The target is a mannose-specific lectin-like protein from Percomorphaceae fish: MSRNFLSKNDELRRGDYLVSNNKQYKAIFQDDGNFVIYGWKPLWASDTYGSDAVRLCMQADCNLVMYNNCNTPRWSTNSYGPLANMCRLQLTNDGKLVVNKECEEIWSPEKSKGMK

The starting binder is an antibody Fv: VH: EVQLVESGGNLVQPGGSLRLSCEVSGFTISSYYMSWVRQAPGQGLEWLSIIRNSGRTYYAESVKDRFTISRPDSKNTLYLQMNSLRAEDTGTYFCARGGNPELGGMDVWGQGTTVTVSS VL: DIQMTQSPSSLSASVGDRVTITCQASQDIMIFLNWYQQKPGKAPKLLIYGASNLQTGVSSKFSGSGSGTHFTLTISSLQPEDIATYYCQQTFDDIYSFGGGTKVEIK

Here is the predicted structure of the unmutated complex.
């Protein structure tokens, strides 16, 4: 899947990725449990290397959460709130991840690294 | 010791079928991406198919709809089912481990098994 | 599909020469490029992954550089044991592809 976004109630599994529309950036949920943005080099990571997380979920409360096989959370953007009609994780053409609730950016790596 | 051993290569007529096996030791096959790569005599390497640790599969356009990669986890063995074989499928078939970004390239290869498609 | 073009298709060089092989991608593949060595009658061997990372157990005479669409493999001092065909491979897309190979010979 070469898309630049992850919709509400959708997930990335290990090995899945997003690609920016200009095709200059790729965000991979890696087999080592890390979530990493690549461009000319690795540009950002969730720093979850070695975790047992197997799913990265864009939730309806607009929290982006990594879960293991037992549905135990291992990392999140901590961007939760009331259920929304529209939550999206997007990889921009500038190589940034953003979580948008409706039309408002509520999380990006500049705001926080996320939390375990 | 990590090892991959291919088998099942044979002489087969055009339109025939063949199933290749890659027996794996020293690691759990479902923990890695696994690929099939072929090489026609005197030619370069051609990537054919991959199965990711998630179970997702992808195929080169040249073999899509004719070849099927699989790994029944209980056997620790990778398979390639090849149908509707053609002369251009003649070559040495390698199985290989790896090729995902954080683990690097395809770091372990078998020695290959030879398939000849000839009337 | 992403096409990988290697050049030259073959080369001859003297023992001790610095050898450079190039690989061009038909689109931006970032750093998702690997280099392999294949000696006659043998399986390929991974040399470089992620454009520039030396695989464990591989001689430091091999080095890789580049990103985007243009990549190089360098052999700092060619020796008889380096007679082989060298392949680049992209792993950017779901469907991988190899370059056509560069055959390296002595003389």
């Amino acid at each position: 899947m070469s898309r630049n976004f992850l919709s509400k109630n959708d997930e990335l599994r290990r090995g899945d990725y997003l690609v920016s529309n200009n095709k200059q950036y790729k965000a991979i949920f890696q087999d080592d449990g890390n979530f990493v943005i690549y461009g000319w080099k690795p540009l950002w990571a969730s720093d979850t290397y070695g975790s047992d997380a197997v799913r990265l979920c864009m939730q309806a409360d607009c929290n982006l959460v990594m879960y293991n096989n037992c549905n135990t959370p291992r990392w999140s953007t901590n961007s939760y709130g009331p259920l929304a009609n529209m939550c999206r994780l997007q990889l921009t053409n500038d190589g940034k991840l953003v979580v948008n609730k409706e039309c408002e950016e509520i999380w990006s790596p500049e705001k926080s690294k996320g939390m375990k | 010791e990590v090892q991959l051993v291919e088998s099942g290569g044979n002489l087969v007529q055009p339109g025939g079928s063949l199933r290749l096996s890659c027996e794996v030791s020293g690691f759990t096959i479902s923990s890695y991406y696994m690929s099939w790569v072929r090489q026609a005599p005197g030619q370069g390497l051609e990537w054919l198919s991959i199965i990711r640790n998630s179970g997702r599969t992808y195929y080169a356009e040249s073999v899509k709809d004719r070849f099927t990669i699989s790994r029944p986890d209980s056997k620790n063995t990778l398979y390639l089912q090849m149908n509707s074989l053609r002369a251009e499928d003649t070559g040495t078939y390698f199985c290989a481990r790896g090729g995902n970004p954080e683990l690097g390239g395809m770091d372990v290869w078998g020695q290959g098994t030879t398939v000849t498609v000839s009337s | 599909d992403i096409q990988m073009t290697q050049s030259p298709s073959s080369l001859s060089a003297s023992v001790g020469d610095r050898v450079t092989i190039t690989c061009q991608a038909s689109q931006d593949i970032m750093i998702f490029l690997n280099w392999y060595q294949q000696k006659p009658g043998k399986a390929p061997k991974l040399l470089i992954y992620g454009a520039s990372n030396l695989q464990t157990g591989v001689s430091s005479k091999f080095s890789g550089s580049g990103s985007g669409t243009h990549f190089t493999l360098t052999i700092s001092s060619l020796q008889p044991e380096d007679i082989a065909t060298y392949y680049c491979q992209q792993t950017f897309d779901d469907i991988y592809s190899f370059g056509g190979g560069t055959k390296v010979e002595i003389k």

The site spans strands bearing target D16, Y17, V19, K26, I28, Q30 and Y38, and loops that include K23 to Y25, D31, D32, G39 and W40. Initially, VH makes mostly polar contacts around D16 and D31, while VL packs around K26 and Y38. Binder residues carry a VH or VL prefix and are numbered sequentially along each chain; unprefixed residues are the target's. All structures and binding effects here are computed, and none is measured. Each design is compared with the incumbent, the best so far.

What happens when VH R52Y is paired with VL F32Y? The pair is predicted to weaken binding greatly. In the incumbent, VH R52 hydrogen-bonds to the G15 backbone and VL F32 rests against K26, I28 and Y38. The variant has no reliable pose, and neither substitution can be blamed alone.

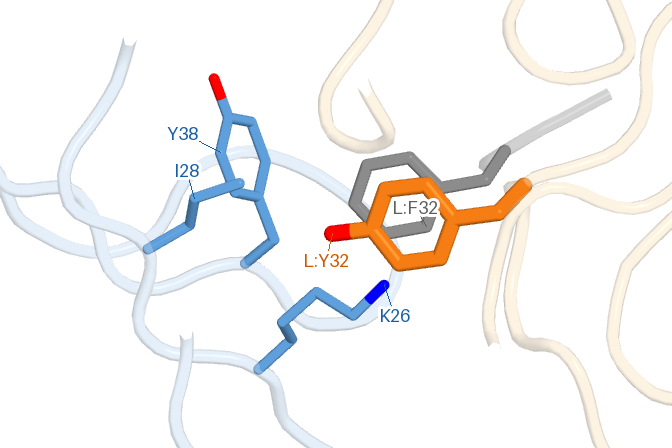
VL F32Y is shown by target K26, I28 and Y38, with the old side chain gray, the new one orange and the target's residues blue. These views use one predicted model apiece and draw its polar contacts as dashes; only those that persist from model to model count as bonds in the text.

How does VL F32Y fare with VH Y33L instead? Again, binding is predicted to weaken sharply. VH Y33 only grazes G15 and D31, and the new complex cannot be placed with confidence. The added hydroxyl at VL 32 is a shared suspect, but is never tested alone.

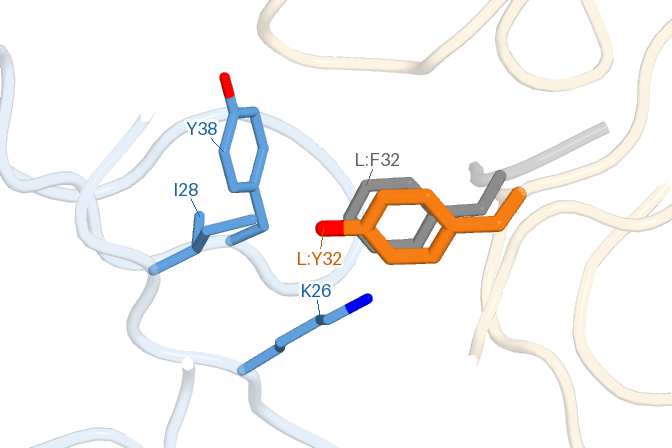
VL F32Y appears beside target K26, I28 and Y38.

What about VH S54N, VH R56P and VL F32I together? They are predicted to weaken binding greatly. VH S54 has no steady contact, but proline cannot make the VH R56 salt bridge to D16, and isoleucine lacks the flat ring of VL F32. Either loss could matter, though no dependable pose emerges to tell.

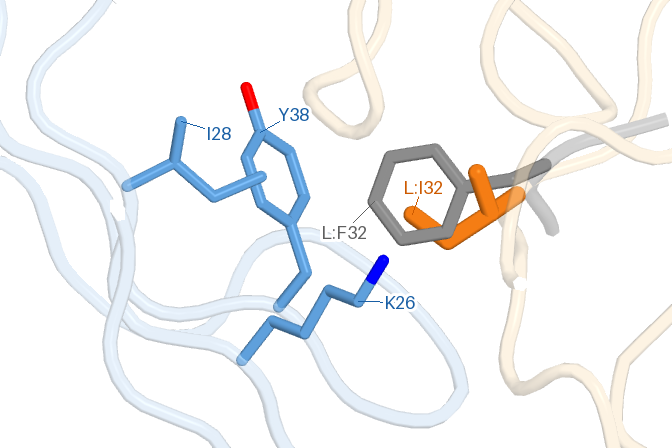
VL F32I is drawn with target K26, I28 and Y38.

What does VH E102T do in CDR-H3? It is predicted to strengthen binding, and becomes the incumbent. The glutamate touches Q30 and D32 and hydrogen-bonds to the D31 backbone, but holds its negative charge near both aspartates. Threonine packs against I28, Q30 and Y38 instead. Relief of repulsion probably outweighs losing that bond and the VL F32 contact with K26.

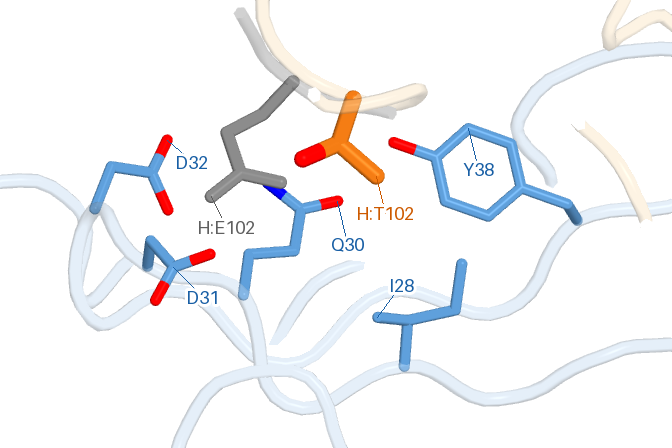
VH E102T is shown among target I28, Q30, D31, D32 and Y38.

How does VL M30I in CDR-L1 compare? It is predicted to weaken binding. Isoleucine keeps methionine's contacts with Q24, Y25, K26 and G39 but misses Y38, perhaps because it is shorter. The pose shifts: VL F32 regains K26, while VH N100 loses its hydrogen bond to D31, VH T102 leaves Q30 and VL I31 leaves P42.

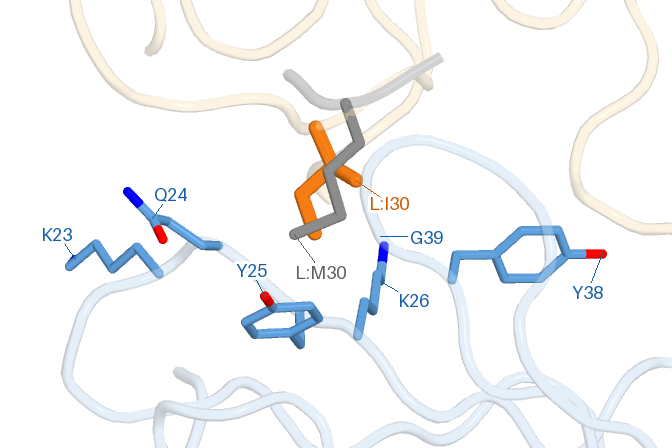
VL M30I lies by target K23 to K26, Y38 and G39.

What follows from VH N100D with VL M30Y? The pair is predicted to weaken binding severely. Aspartate puts a negative charge where VH N100 hydrogen-bonds to acidic D31, and tyrosine puts a rigid ring where flexible methionine fits. Both are plausible causes, but the pose is too uncertain to inspect.

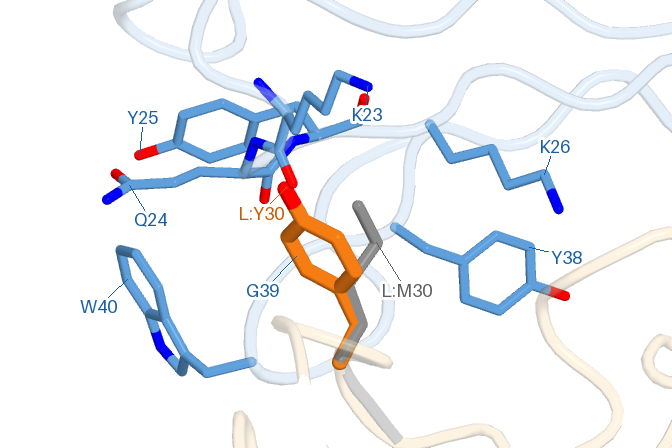
VL M30Y is overlaid on the earlier pose near target K23 to K26 and Y38 to W40.

What does VL D94N change in CDR-L3? Predicted binding stays about the same, and the incumbent stands. The aspartate's hydrogen bond to Y17 gives way to glancing contact with G15 and Y17. Meanwhile D31 trades hydrogen bonds from VH Y33 and VH N100 for a salt bridge with VH R52, which may compensate.

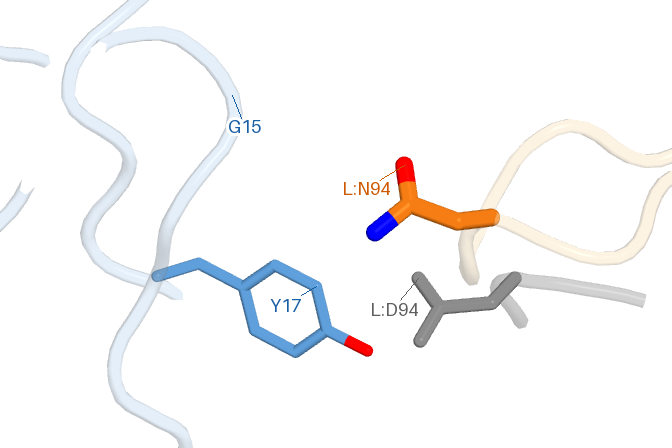
VL D94N is shown with target G15 and Y17.

How does VH T102H perform? This design is predicted to weaken binding. Histidine keeps I28, reaches Y17 and hydrogen-bonds to K26, but gives up threonine's packing on Q30 and Y38. Despite added packing nearby, VH Y33 and VH N100 lose their bonds to D31, suggesting that the larger ring unsettles the fit.

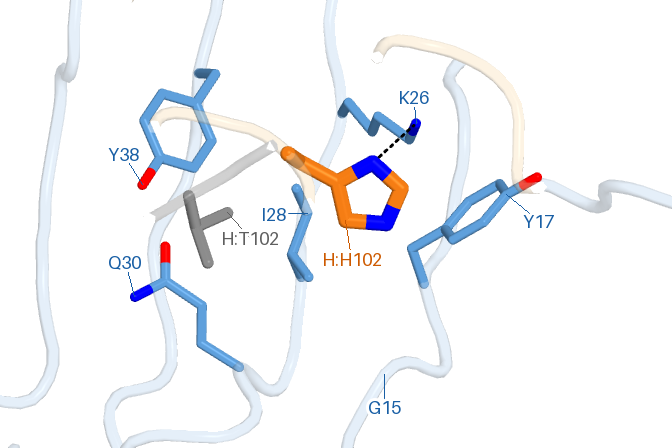
VH T102H is drawn with target Y17, K26, I28, Q30 and Y38.

And VL D94T? The substitution is predicted to weaken binding. Threonine lies against Y17 without aspartate's hydrogen bond. Since asparagine also loses that bond at no overall cost, threonine's branched shape or the lack of compensating contacts may be responsible.

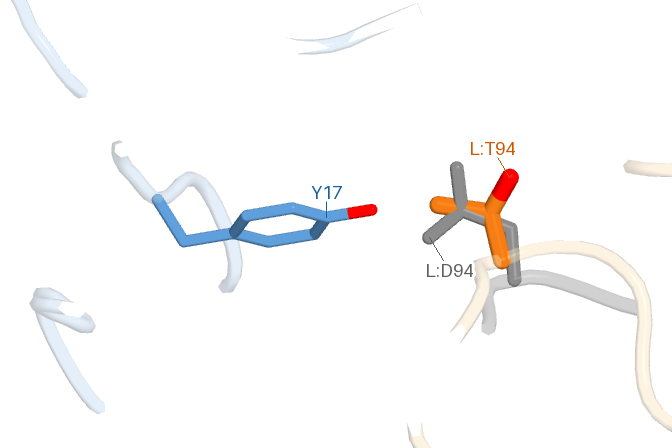
VL D94T sits beside target Y17.

What comes of VL F32S with VL F92W? Together they are predicted to weaken binding greatly. Serine removes the ring lying on I28 and Y38, while tryptophan enlarges a residue that packs on K26 and bonds to it through its backbone. Without a trustworthy pose, their effects cannot be separated.

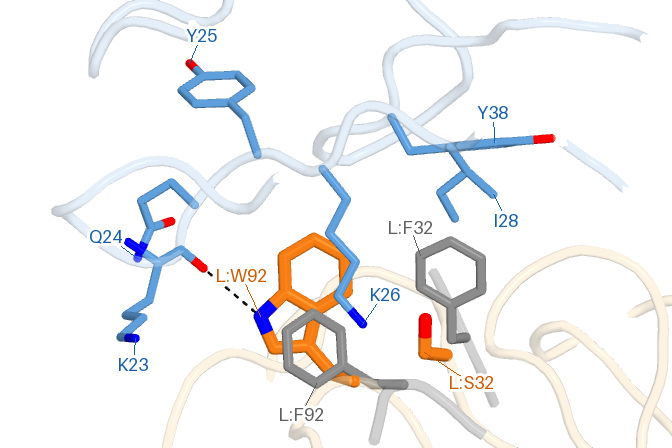
VL F92W and VL F32S appear with target K23 to K26, I28 and Y38.

What is the effect of VH R52N, VH T102G and VL M30I combined? They are predicted to strengthen binding, and all pass into the new incumbent. VH 52 goes from brushing G15 to no steady contact, and glycine only skims threonine's partners I28, Q30 and Y38. VL I30 again misses Y38, and VL F32 regains K26. The contacts do not explain the gain, though smaller VH side chains may ease the fit. VL M30I is unfavorable alone, so context appears to matter.

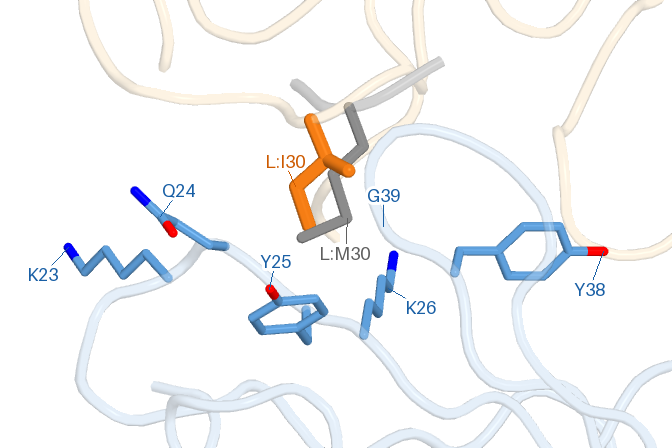
VL M30I is shown against target K23 to K26, Y38 and G39.

Where do VH Y33F, VH N53S and VL F32D lead? They leave predicted binding essentially unchanged and are not kept. VH F33 packs on G15, which tyrosine only grazes, and VH S53 replaces packing on D31 with hydrogen bonds to D31 and the R14 backbone. VL D32 exchanges the ring's packing for a salt bridge with K26. These polar gains may offset the lost aromatic surface.

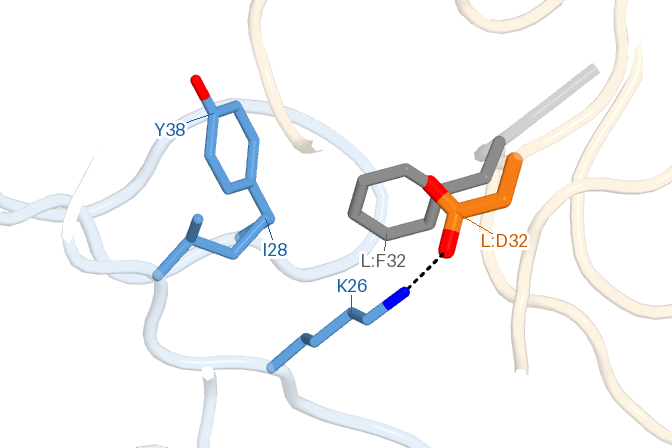
VL F32D is drawn near target K26, I28 and Y38.

How does VH N53Y fare in CDR-H2? It is predicted to weaken binding drastically. Asparagine sits against D31, whereas tyrosine yields no credible pose. With serine tolerated in the previous combination, the likely problem is too little room for a ring.

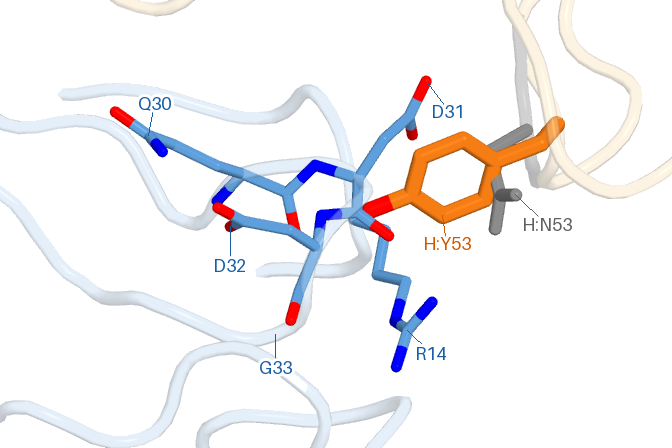
VH N53Y is overlaid on the earlier pose by target R14 and Q30 to G33.

What about VL I30T, VL F92E and VL D94W? Binding is predicted to weaken greatly. The design makes the residue over Q24 to K26 and G39 more polar, charges the one packing on V19 and K26, and replaces Y17's hydrogen-bond partner with a bulky ring. No firm pose remains to show which matters most.

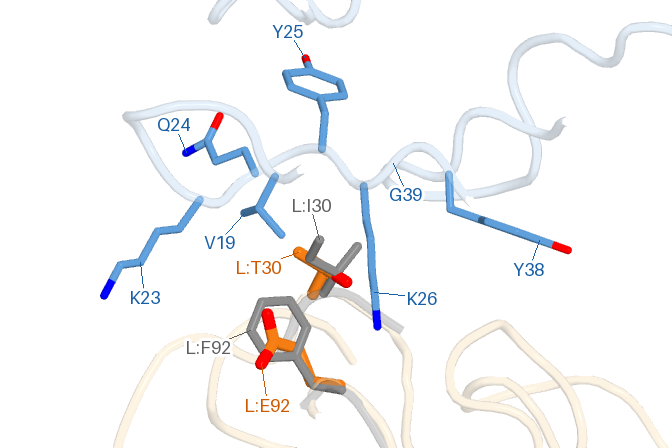
VL I30T and VL F92E are overlaid on the earlier pose near target V19, K23 to K26, Y38 and G39.

What results from VH Y33D with VL D28E? The pair is predicted to strengthen binding, and is carried forward. VL D28 scarcely reaches K23 and Q24, but the longer glutamate packs on K23, as VL I30 now does too. VH D33 replaces a light touch on G15 and D31 with like charge near D31, which should be unfavorable. Better contact with K23 is a plausible explanation, though neither substitution is isolated.

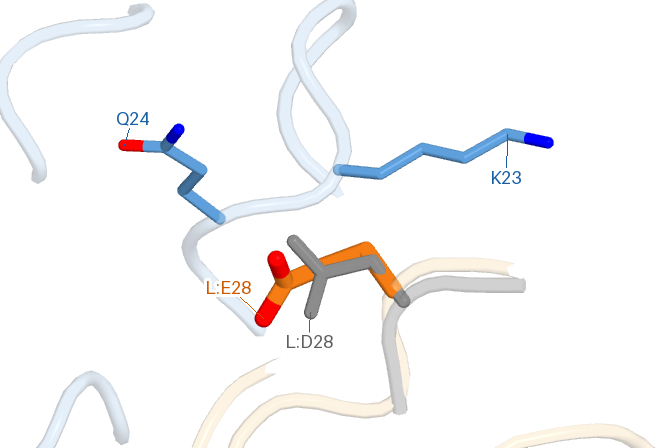
VL D28E is shown beside target K23 and Q24.

How do VH G99S, VL D94N and VL Y96W compare? Predicted binding holds about level, so the incumbent remains. VH 99 and VL 96 make no steady contact before or after, and VL 94 moves its hydrogen bond from Y17 to the G15 backbone. New CDR-H2 contacts with R13, R14 and D31 may balance losses that include VL packing on K23 and I28.

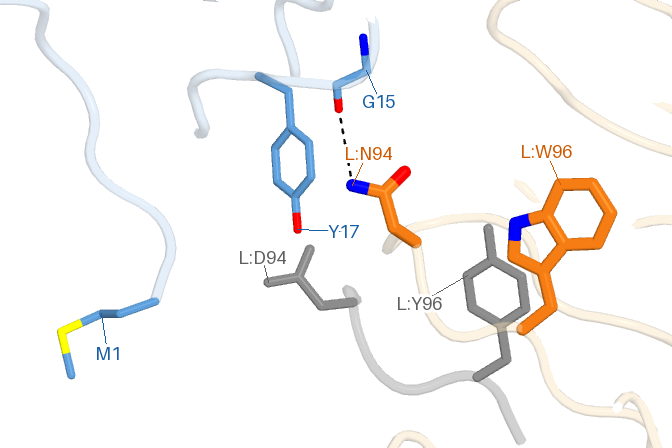
VL D94N and VL Y96W appear with target M1, G15 and Y17.

What does VH I29V do in CDR-H1? It makes no appreciable difference to predicted binding and is not kept. Neither side chain steadily touches the target, so trimming a carbon probably leaves the interface undisturbed.

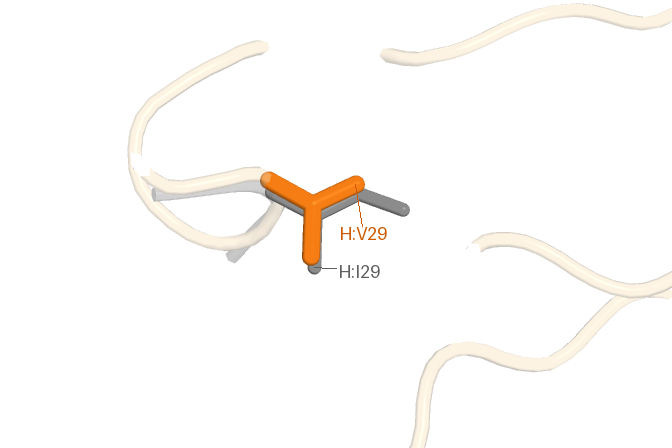
VH I29V is shown with no target residue close enough to draw.

The best design carries VH Y33D, VH R52N, VH E102G, VL D28E and VL M30I. Its interface is confidently modelled, and it is predicted to bind far more strongly than the start: VH: EVQLVESGGNLVQPGGSLRLSCEVSGFTISSYDMSWVRQAPGQGLEWLSIINNSGRTYYAESVKDRFTISRPDSKNTLYLQMNSLRAEDTGTYFCARGGNPGLGGMDVWGQGTTVTVSS VL: DIQMTQSPSSLSASVGDRVTITCQASQEIIIFLNWYQQKPGKAPKLLIYGASNLQTGVSSKFSGSGSGTHFTLTISSLQPEDIATYYCQQTFDDIYSFGGGTKVEIK

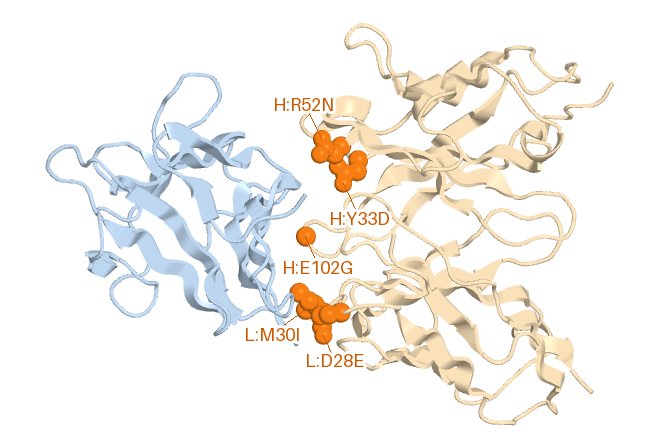
The whole final complex shows the target in pale blue, the binder in pale orange and the changed side chains as orange spheres.

For this target, the predictions favor nonpolar packing around K26 and Y38: VL I30 along K23 to K26, VL I31 on W40, VL F32 on K26, I28 and Y38, VL F92 on V19 and K26, and VH L103 on Y38. Aspartate at VL 32 is tolerated in one combination. Polar contacts complete the interface, with VH R56 pairing with D16, VH S54 bonding to the R14 backbone, aspartate or asparagine at VL 94 near Y17, and possibly glutamate at VL 28 reaching K23. Beside D31 and D32, the predictions favor small, uncharged residues at VH 102 and compact polar ones at VH 53. They disfavor glutamate or histidine at VH 102, tyrosine at VH 53 and threonine at VL 94, although VH D33 suggests that not every acid near D31 must be avoided.